# Minibinder design against a putative phage related protein

The target is a putative phage related protein from Selenomonas ruminantium.

Target sequence: MQYQNRWHREHRRVNLKPVHDRIRQLRLGLMLHSYIYYKLGKSIISDAKWDDRARELVRLQKKFPSVAKKVRFAKLYQDFDGSTGFHLAGEVDAAMIRKAHFLLAIEKEFSK

Starting binder sequence: METKQERMARKLIRRLAKTGMSKKQLKEVYKLLIEIGENVPLEILPKVLREELKENPGSRALALLGKIFAQYEKEEAAAQ

Predicted starting complex, target first:
């Protein structure tokens, strides 16, 4: 365990990259699974898992609004309250659509 | 009609099934593939798997996935 000094801790820069990365991950995942559910009629993750991730995103966006504004899809998630992903499903790009089909195909093949 | 993504998934899972891994081990590989795939564009997935292996060098699952995706990438390049 590294030795820490209170004086050095006070001059340490706050690292917000983990918050940035988590917000990005949650936004991409919620969009992806919303597309799979609403556009493809299938599901890879449970509704409970989707809801837990949505709640975490809402909490992070509220706690770190300046970070949330800088992460990809900020406008799409500006009024996101975690209640539904229906609007998210229509906003996926071609790369996310390819990924959704790949992951769903993996799930299908694994279940055989 | 089978899409490119469906063919890729089928080839991947069939190759995994031939590795001699137990059903429990294959389930862990599947979970890992879903987790990484959620957050990573499909086109750079082999690179991400190699980076994850550096952080987890004893992971047979990551090493195997890296090899399978590298082979798929090579086959796709040859088809152009």
């Amino acid at each position: 365990m590294q030795y820490q000094n209170r004086w050095h801790r006070e001059h340490r820069r706050v690292n917000l990259k983990p918050v940035h990365d988590r917000i990005r991950q949650l936004r991409l995942g919620l969009m992806l699974h919303s597309y799979i559910y609403y556009k493809l009629g299938k599901s890879i993750i449970s509704d409970a898992k989707w809801d837990d991730r949505a709640r975490e995103l809402v909490r992070l966006q509220k706690k770190f609004p300046s970070v949330a504004k800088k992460v990809r899809f900020a406008k799409l998630y500006q009024d996101f309250d975690g209640s539904t992903g229906f609007h998210l499903a229509g906003e996926v790009d071609a790369a996310m659509i390819r990924k959704a089909h790949f992951l769903l195909a993996i799930e299908k093949e694994f279940s055989k | 009609m089978e899409t490119k993504q469906e063919r890729m998934a089928r080839k991947l899972i069939r190759r995994l099934a031939k590795t001699g891994m137990s059903k429990k081990q294959l389930k862990e590989v599947y979970k890992l593939l879903i987790e990484i795939g959620e957050n990573v564009p499909l086109e750079i997935l082999p690179k991400v798997l190699r980076e994850e292996l550096k952080e987890n060098p004893g992971s047979r699952a990551l090493a195997l996935l890296g090899k399978i995706f590298a082979q798929y990438e090579k086959e796709e390049a040859a088809a152009q």

All structures and binding effects described here come from computation, and none has been measured.

## Side chains facing target Phe102

The first step is Ala9→Ile in binder helix 1, where the alanine rests against target Phe102, Ala105 and Ile106. Predicted binding is essentially unchanged. The isoleucine reaches only Phe102, while binder Gln5 and Leu12 lose that ring, so the added bulk seems to rearrange packing without adding to it. The starting sequence remains the best design so far, the base for each new replacement until a variant surpasses it.

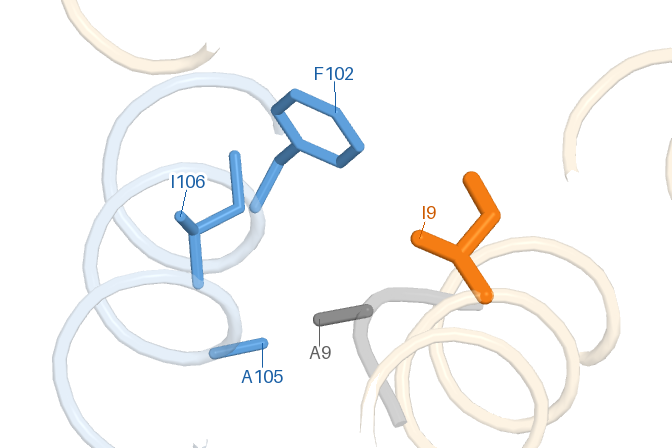
Ala9→Ile beside target Phe102, Ala105 and Ile106, with the old side chain in gray, the new one in orange and target residues in blue. Throughout, dashed lines are the polar contacts of just the one model drawn; some don't hold up in repeat predictions, and the text doesn't count them.

Leu42→Tyr alters a binder loop residue that lies against target Phe102. This replacement is predicted to diminish binding. The variant cannot be placed reliably on the target, so its contacts are unknown, though a rigid aromatic ring may fit poorly where leucine sits. Leu42 stays.

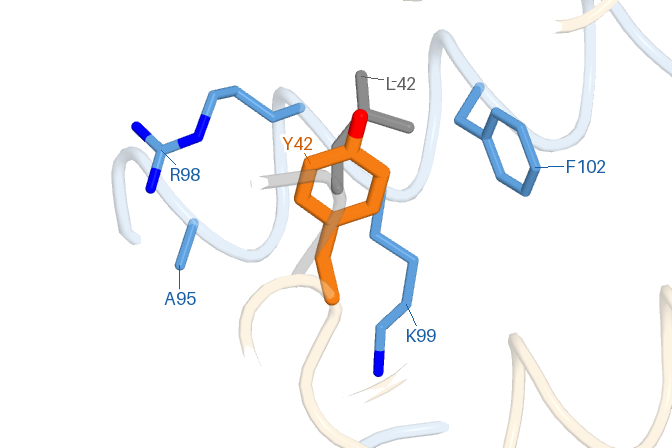
Leu42→Tyr with target Ala95, Arg98, Lys99 and Phe102.

## Helices 4 and 1 of the binder

Leu64→Val shortens a side chain in binder helix 4 that has no consistent contact with the target. The modelled interface improves greatly, and this variant becomes the best design so far. Valine makes no consistent contact either, and binder Glu6 loosens its contact with target Ala105. The contacts do not explain the gain, which may arise from how the binder's own helices pack.

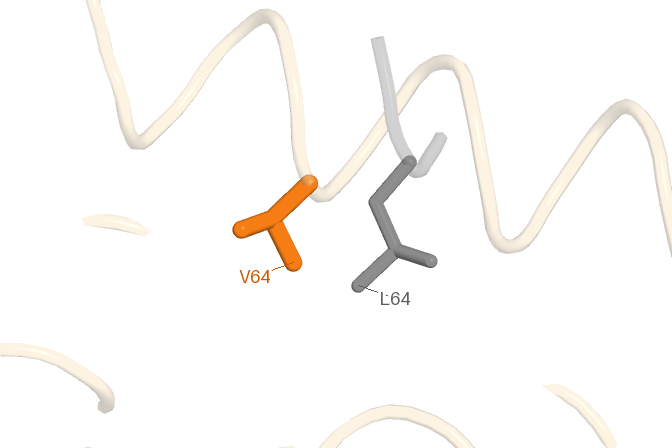
Leu64→Val, with no target residue near enough to be drawn.

Next comes Glu6→Ile in helix 1, where the glutamate now only grazes target Ala105. The variant is predicted to bind much more weakly and is set aside. Isoleucine finds no lasting partner, and contacts disappear between binder Leu12 and target Phe102, binder Ile34 and target Leu103, and binder Glu38 and target Leu32. These scattered losses suggest an indirect effect on how the binder sits.

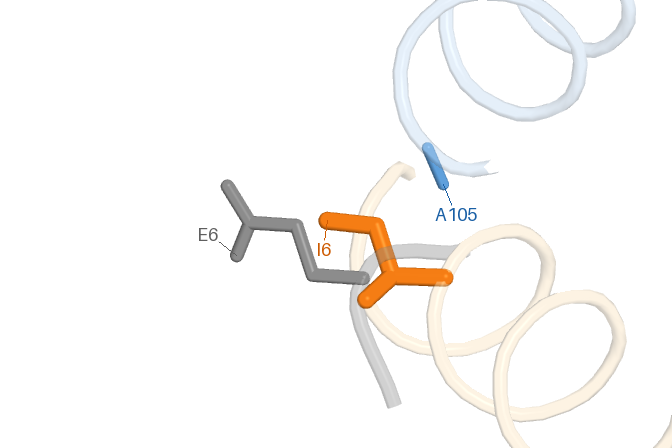
Glu6→Ile near target Ala105.

Glu6→Val puts a smaller branched residue in place of the same glutamate at the edge of target Ala105. Predicted binding is sharply reduced, and Glu6 is retained. Valine does pack against Ala105, and binder Ile34 gains target Ile106, but binder Leu26 and Glu38 lose target Phe110 and Leu32, respectively. In this version of the binder, a local hydrophobic contact apparently cannot offset changes elsewhere.

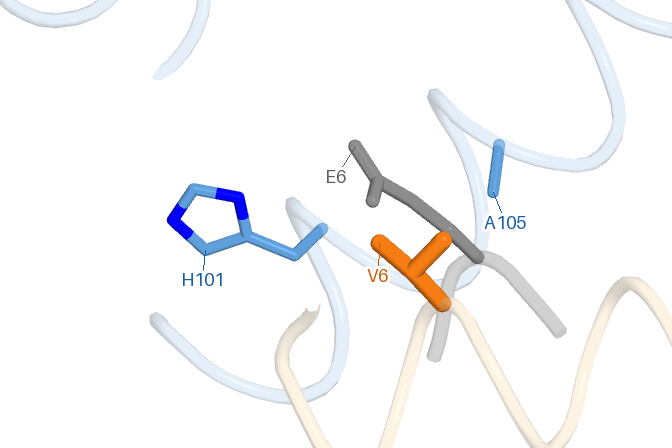
Glu6→Val with target His101 and Ala105.

Ile13→Val trims a helix 1 residue that touches target Ile106, Glu109 and Phe110. The modelled interface deteriorates, so isoleucine is kept. Valine still meets Ile106 and Glu109 but falls short of Phe110, suggesting that the extra carbon is useful for reaching the ring.

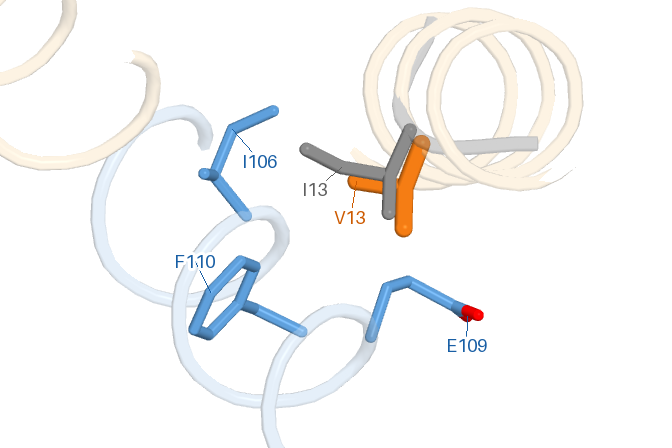
Ile13→Val against target Ile106, Glu109 and Phe110.

## Contacts along the target helix from Leu103 to Phe110

In binder helix 2, Ile34→Leu changes the branching of a side chain nestled against target Ile44 and Leu103. The variant is predicted to bind more weakly and is not taken forward. Leucine keeps both partners, and binder Glu6 gains contact with target Ala105. Nothing in these contacts accounts for the decline, although isoleucine's shape may simply fit better.

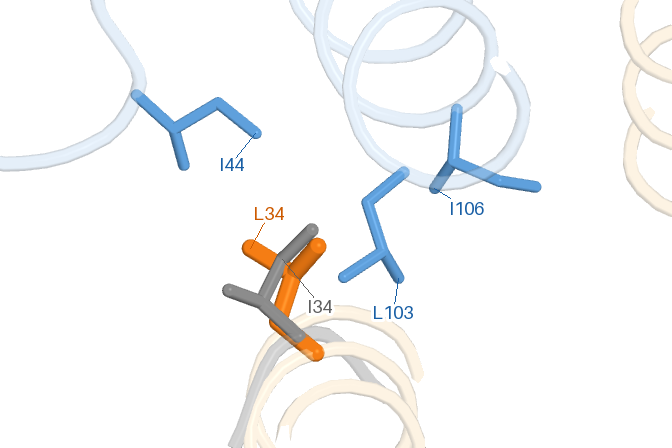
Ile34→Leu among target Ile44, Leu103 and Ile106.

Arg10→Leu replaces a helix 1 arginine that lies along target Glu109. It is predicted to diminish binding markedly, and arginine stays. Leucine has no stable target contact, and binder Gln5 and Ala9 lose target His101 and Ala105, respectively. A long, positively charged side chain probably suits the acidic neighbor better than a shorter nonpolar one.

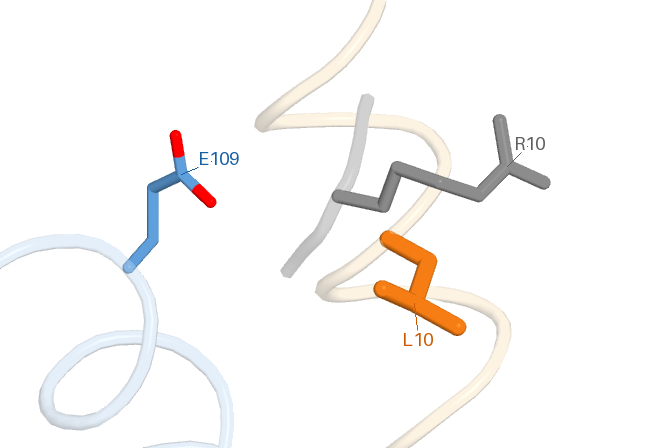
Arg10→Leu near target Glu109.

Lys27→Leu changes a helix 2 lysine that just brushes target Phe110. Predicted binding falls steeply, and the replacement is dropped. No dependable binding arrangement emerges, so contacts offer no explanation. The position may be largely exposed to water, which would favor a polar residue.

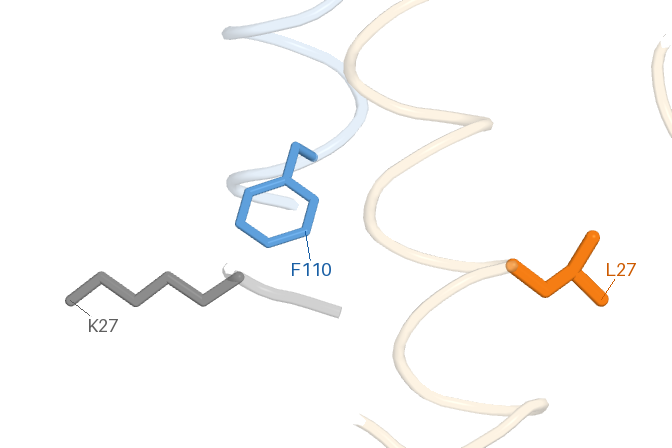
Lys27→Leu near target Phe110, with the variant laid onto the earlier design's pose.

Leu42→Trp returns to the loop leucine that rests on target Phe102. The variant is predicted to bind far more weakly, leaving Leu42 in place. As with tyrosine, the model cannot settle on a bound position. Together, the two results suggest that this site has little room for a large aromatic side chain.

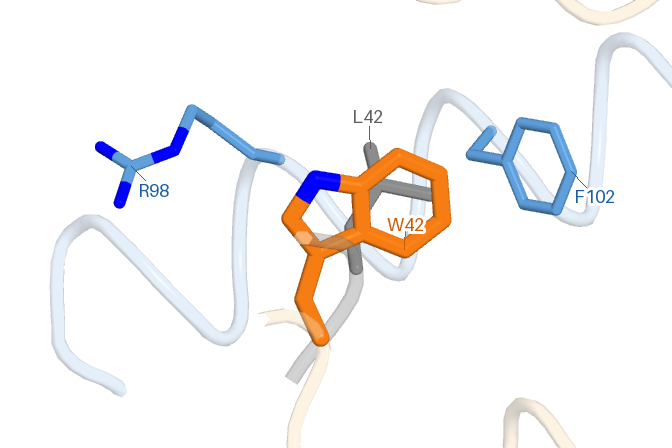
Leu42→Trp with target Arg98 and Phe102.

Leu26→Lys introduces a charge in helix 2, at a leucine packed against target Phe110. This replacement is predicted to boost binding and joins Val64 in the best design so far. Lysine itself hardly meets Phe110, but binder Leu16 now packs there and binder Ile34 reaches target Ile106, while binder Gln5 loses target His101. A flexible, polar residue here may let neighboring hydrophobic side chains settle more favorably.

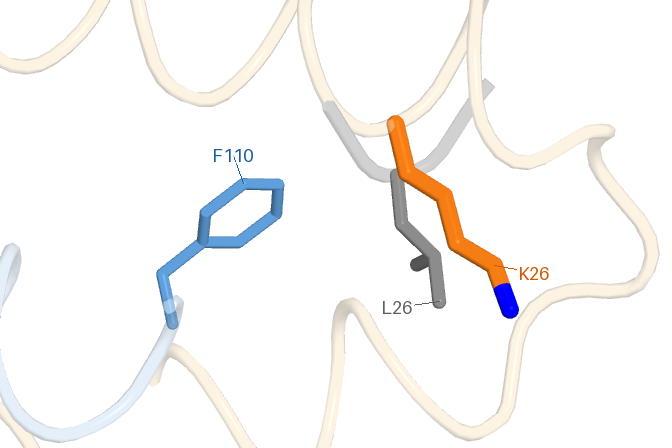
Leu26→Lys beside target Phe110.

Lys27→Glu reverses the charge of the adjacent lysine, which in this design lies against target Phe110. Predicted binding is about the same, and Lys27 is retained. Glutamate preserves the contact. Taken with the leucine result, this suggests that polarity matters more here than the sign of the charge.

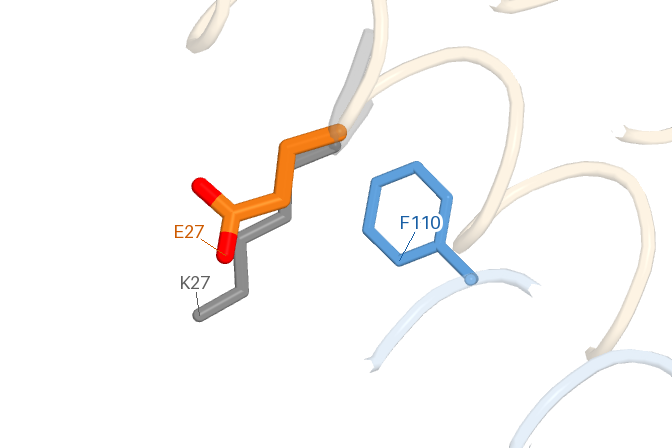
Lys27→Glu beside target Phe110.

Leu33→Phe enlarges a helix 2 residue in contact with target Ile106. The modelled interface deteriorates, so leucine stays. Phenylalanine touches target Phe102 as well as Ile106, yet the wider reach brings no benefit, perhaps because the ring crowds its surroundings.

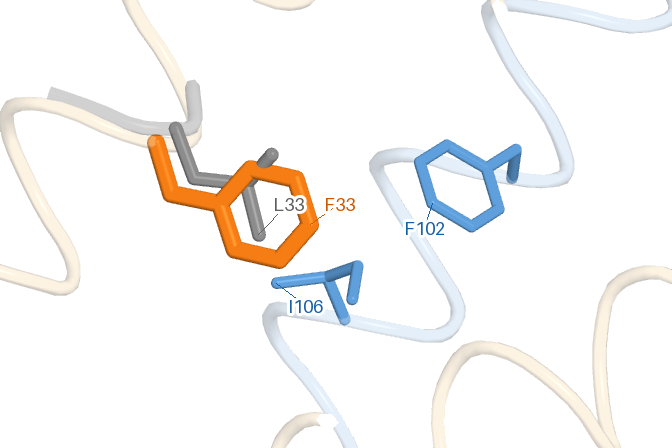
Leu33→Phe against target Phe102 and Ile106.

Tyr30→Arg replaces a helix 2 ring that spans target Ile106, Glu107 and Phe110. Predicted binding is greatly reduced, and the tyrosine is kept. Arginine forms a salt bridge with Glu107 and still touches Phe110, and the backbone of binder Gly37 gains a hydrogen bond to target Lys99. Packing on Ile106 is lost, however, so broad aromatic coverage is probably worth more than these polar gains.

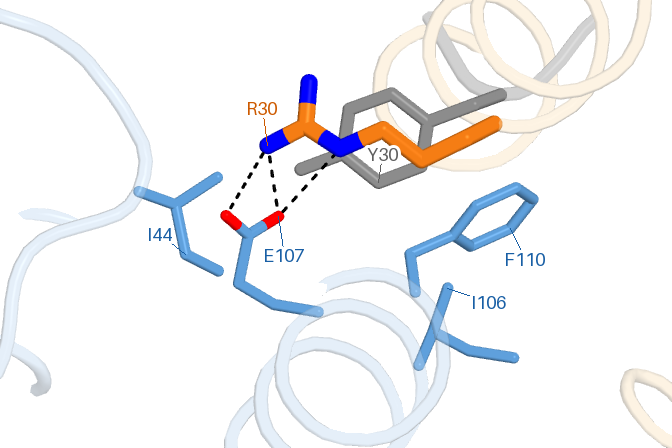
Tyr30→Arg with target Ile44, Ile106, Glu107 and Phe110.

Leu16→Met alters the helix 1 leucine that now leans on target Phe110. Predicted binding hardly moves, and the design keeps Leu16. Methionine holds the same contact, while binder Gln5 regains target His101. Either hydrophobic side chain appears adequate here.

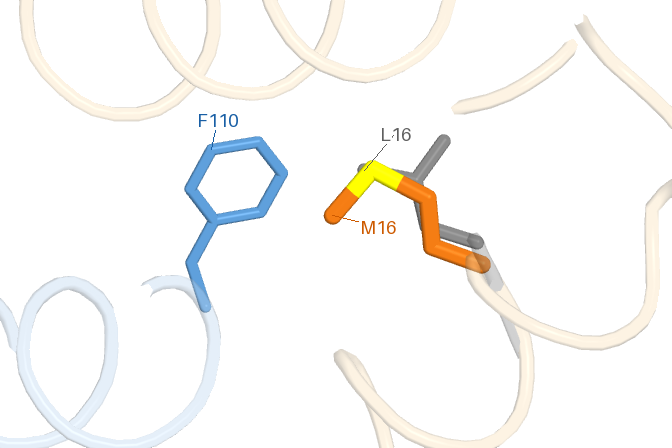
Leu16→Met beside target Phe110.

## The start of helix 1 and the rim near target Phe110

Glu6→Ile is tried again, now with Lys26 present and the glutamate still only skimming target Ala105. The variant is predicted to bind more tightly and becomes the best design so far. Isoleucine has no consistent target contact, but the binder shifts position. Binder Gln5, Met8 and Ala9 leave target Phe102, binder Val29 meets target Phe110, and binder Lys4 packs on target Lys17 and forms a salt bridge with target Asp21. The same replacement was strongly unfavorable with Leu26, so its effect appears to depend on position 26, perhaps through which binding arrangement the pair allows.

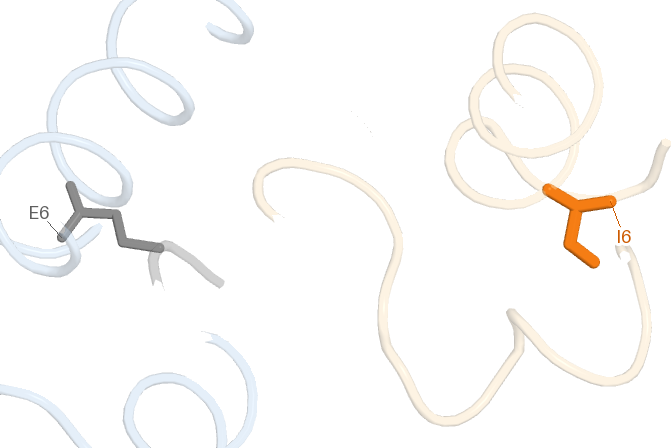
Glu6→Ile, with the old binder laid onto the new pose and no target residue near enough to be drawn.

Lys26→Ile restores a hydrophobic side chain where the lysine makes only glancing contact with target Phe110. The modelled interface deteriorates severely, and lysine stays. Isoleucine has no lasting partner, and the binder moves again, giving up the new Lys4 and Val29 contacts. Binder Glu2, Gln5 and Met8 instead meet target His101, Arg98 and Phe102, respectively. This supports the inference that Ile6 is helpful only alongside a residue like Lys26.

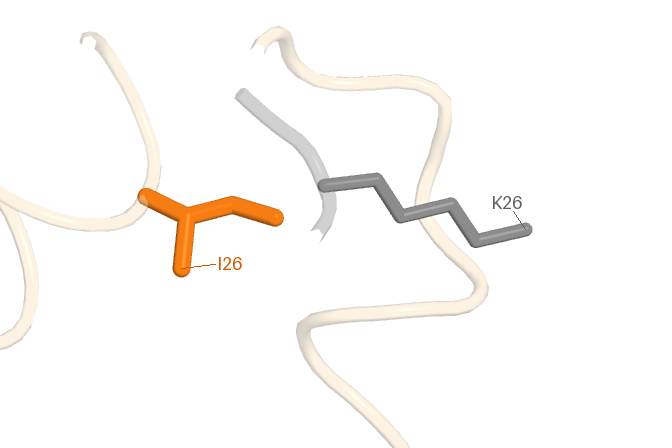
Lys26→Ile, with the old binder laid onto the new pose and no target residue near enough to be drawn.

Lys4→Tyr replaces the helix 1 lysine that pairs with target Asp21 while pressing against the like-charged target Lys17. Predicted binding is effectively unchanged, so Lys4 remains. Tyrosine packs on Asp21, and binder Glu76 gains a hydrogen bond to target His101. Losing both an attraction and a repulsion may leave the balance roughly even.

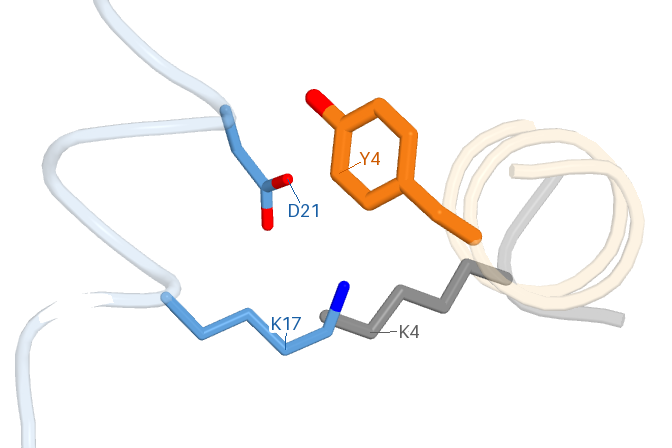
Lys4→Tyr with target Lys17 and Asp21.

## Binder helix 4 against the target helix

Ile68→Phe enlarges a helix 4 residue that sits against target Phe102, Ala105, Ile106 and Glu109. The variant is predicted to bind much more weakly and is discarded. The ring also reaches target Phe110, and binder Tyr72 gains a hydrogen bond to target Arg98. However, binder Leu45 loses target Phe102, binder Lys67 loses target Glu109, and the backbone of binder Glu38 no longer bonds to target Lys99. The larger residue probably wedges apart an already snug interface.

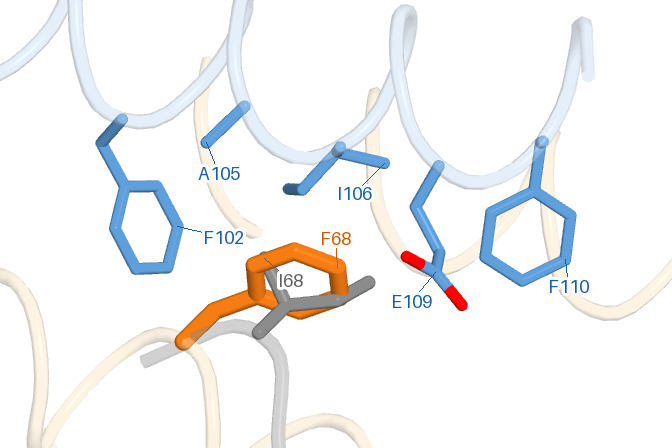
Ile68→Phe against target Phe102, Ala105, Ile106, Glu109 and Phe110.

## What the target wants from a binder

The best design overall carries Leu64→Val, Leu26→Lys and Glu6→Ile. It is predicted to bind much more tightly than the starting design, and its interface is modelled with confidence.

Final binder sequence: METKQIRMARKLIRRLAKTGMSKKQKKEVYKLLIEIGENVPLEILPKVLREELKENPGSRALAVLGKIFAQYEKEEAAAQ

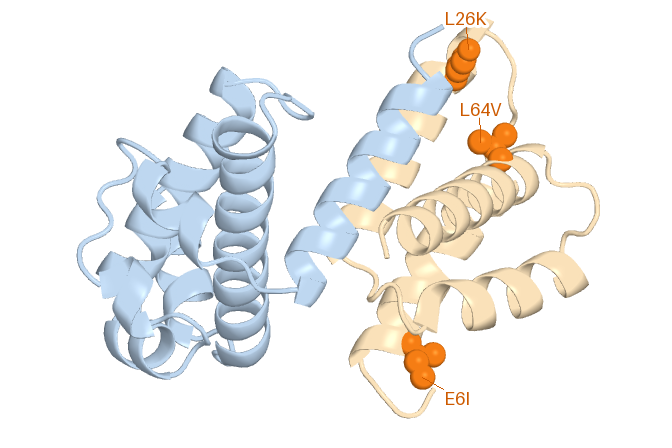
The final complex, with the target in pale blue, the binder in pale orange and side chains that differ from the start as orange spheres.

The predictions favor closely fitted hydrophobic coverage of target Phe102, Leu103, Ile106 and Phe110. They prefer an aromatic residue at binder position 30, leucine at 33 and 42, and isoleucine at 34 and 68. Binder Val29 and Val64 add packing on target Phe110, while binder Leu45, Phe69 and Tyr72 gather around target Phe102.

Polar contacts border this patch, although most are not tested by replacement. The backbone of binder Gly37, Glu38 and Val40 bonds to target Lys99. Binder Glu38 also engages target His33 and Arg53, and binder Asn39 bonds to target Gln25. Binder Glu43, Lys67 and Lys4 form salt bridges with target Arg98, Glu109 and Asp21, respectively.

Around the edges, the predictions favor lysine at binder position 26, either charge at 27, and isoleucine at 6 only with Lys26 present. Binder Arg10 and Ile13 are preferred before the binder shifts, but make no steady contact in the final model. The changes to avoid are aromatic rings at 33, 42 or 68, trading Tyr30 for a salt bridge, and the hydrophobic residues tried at 10, 26 and 27. Extra contacts alone do not reliably improve predicted binding, and a replacement can behave differently once the rest of the binder changes.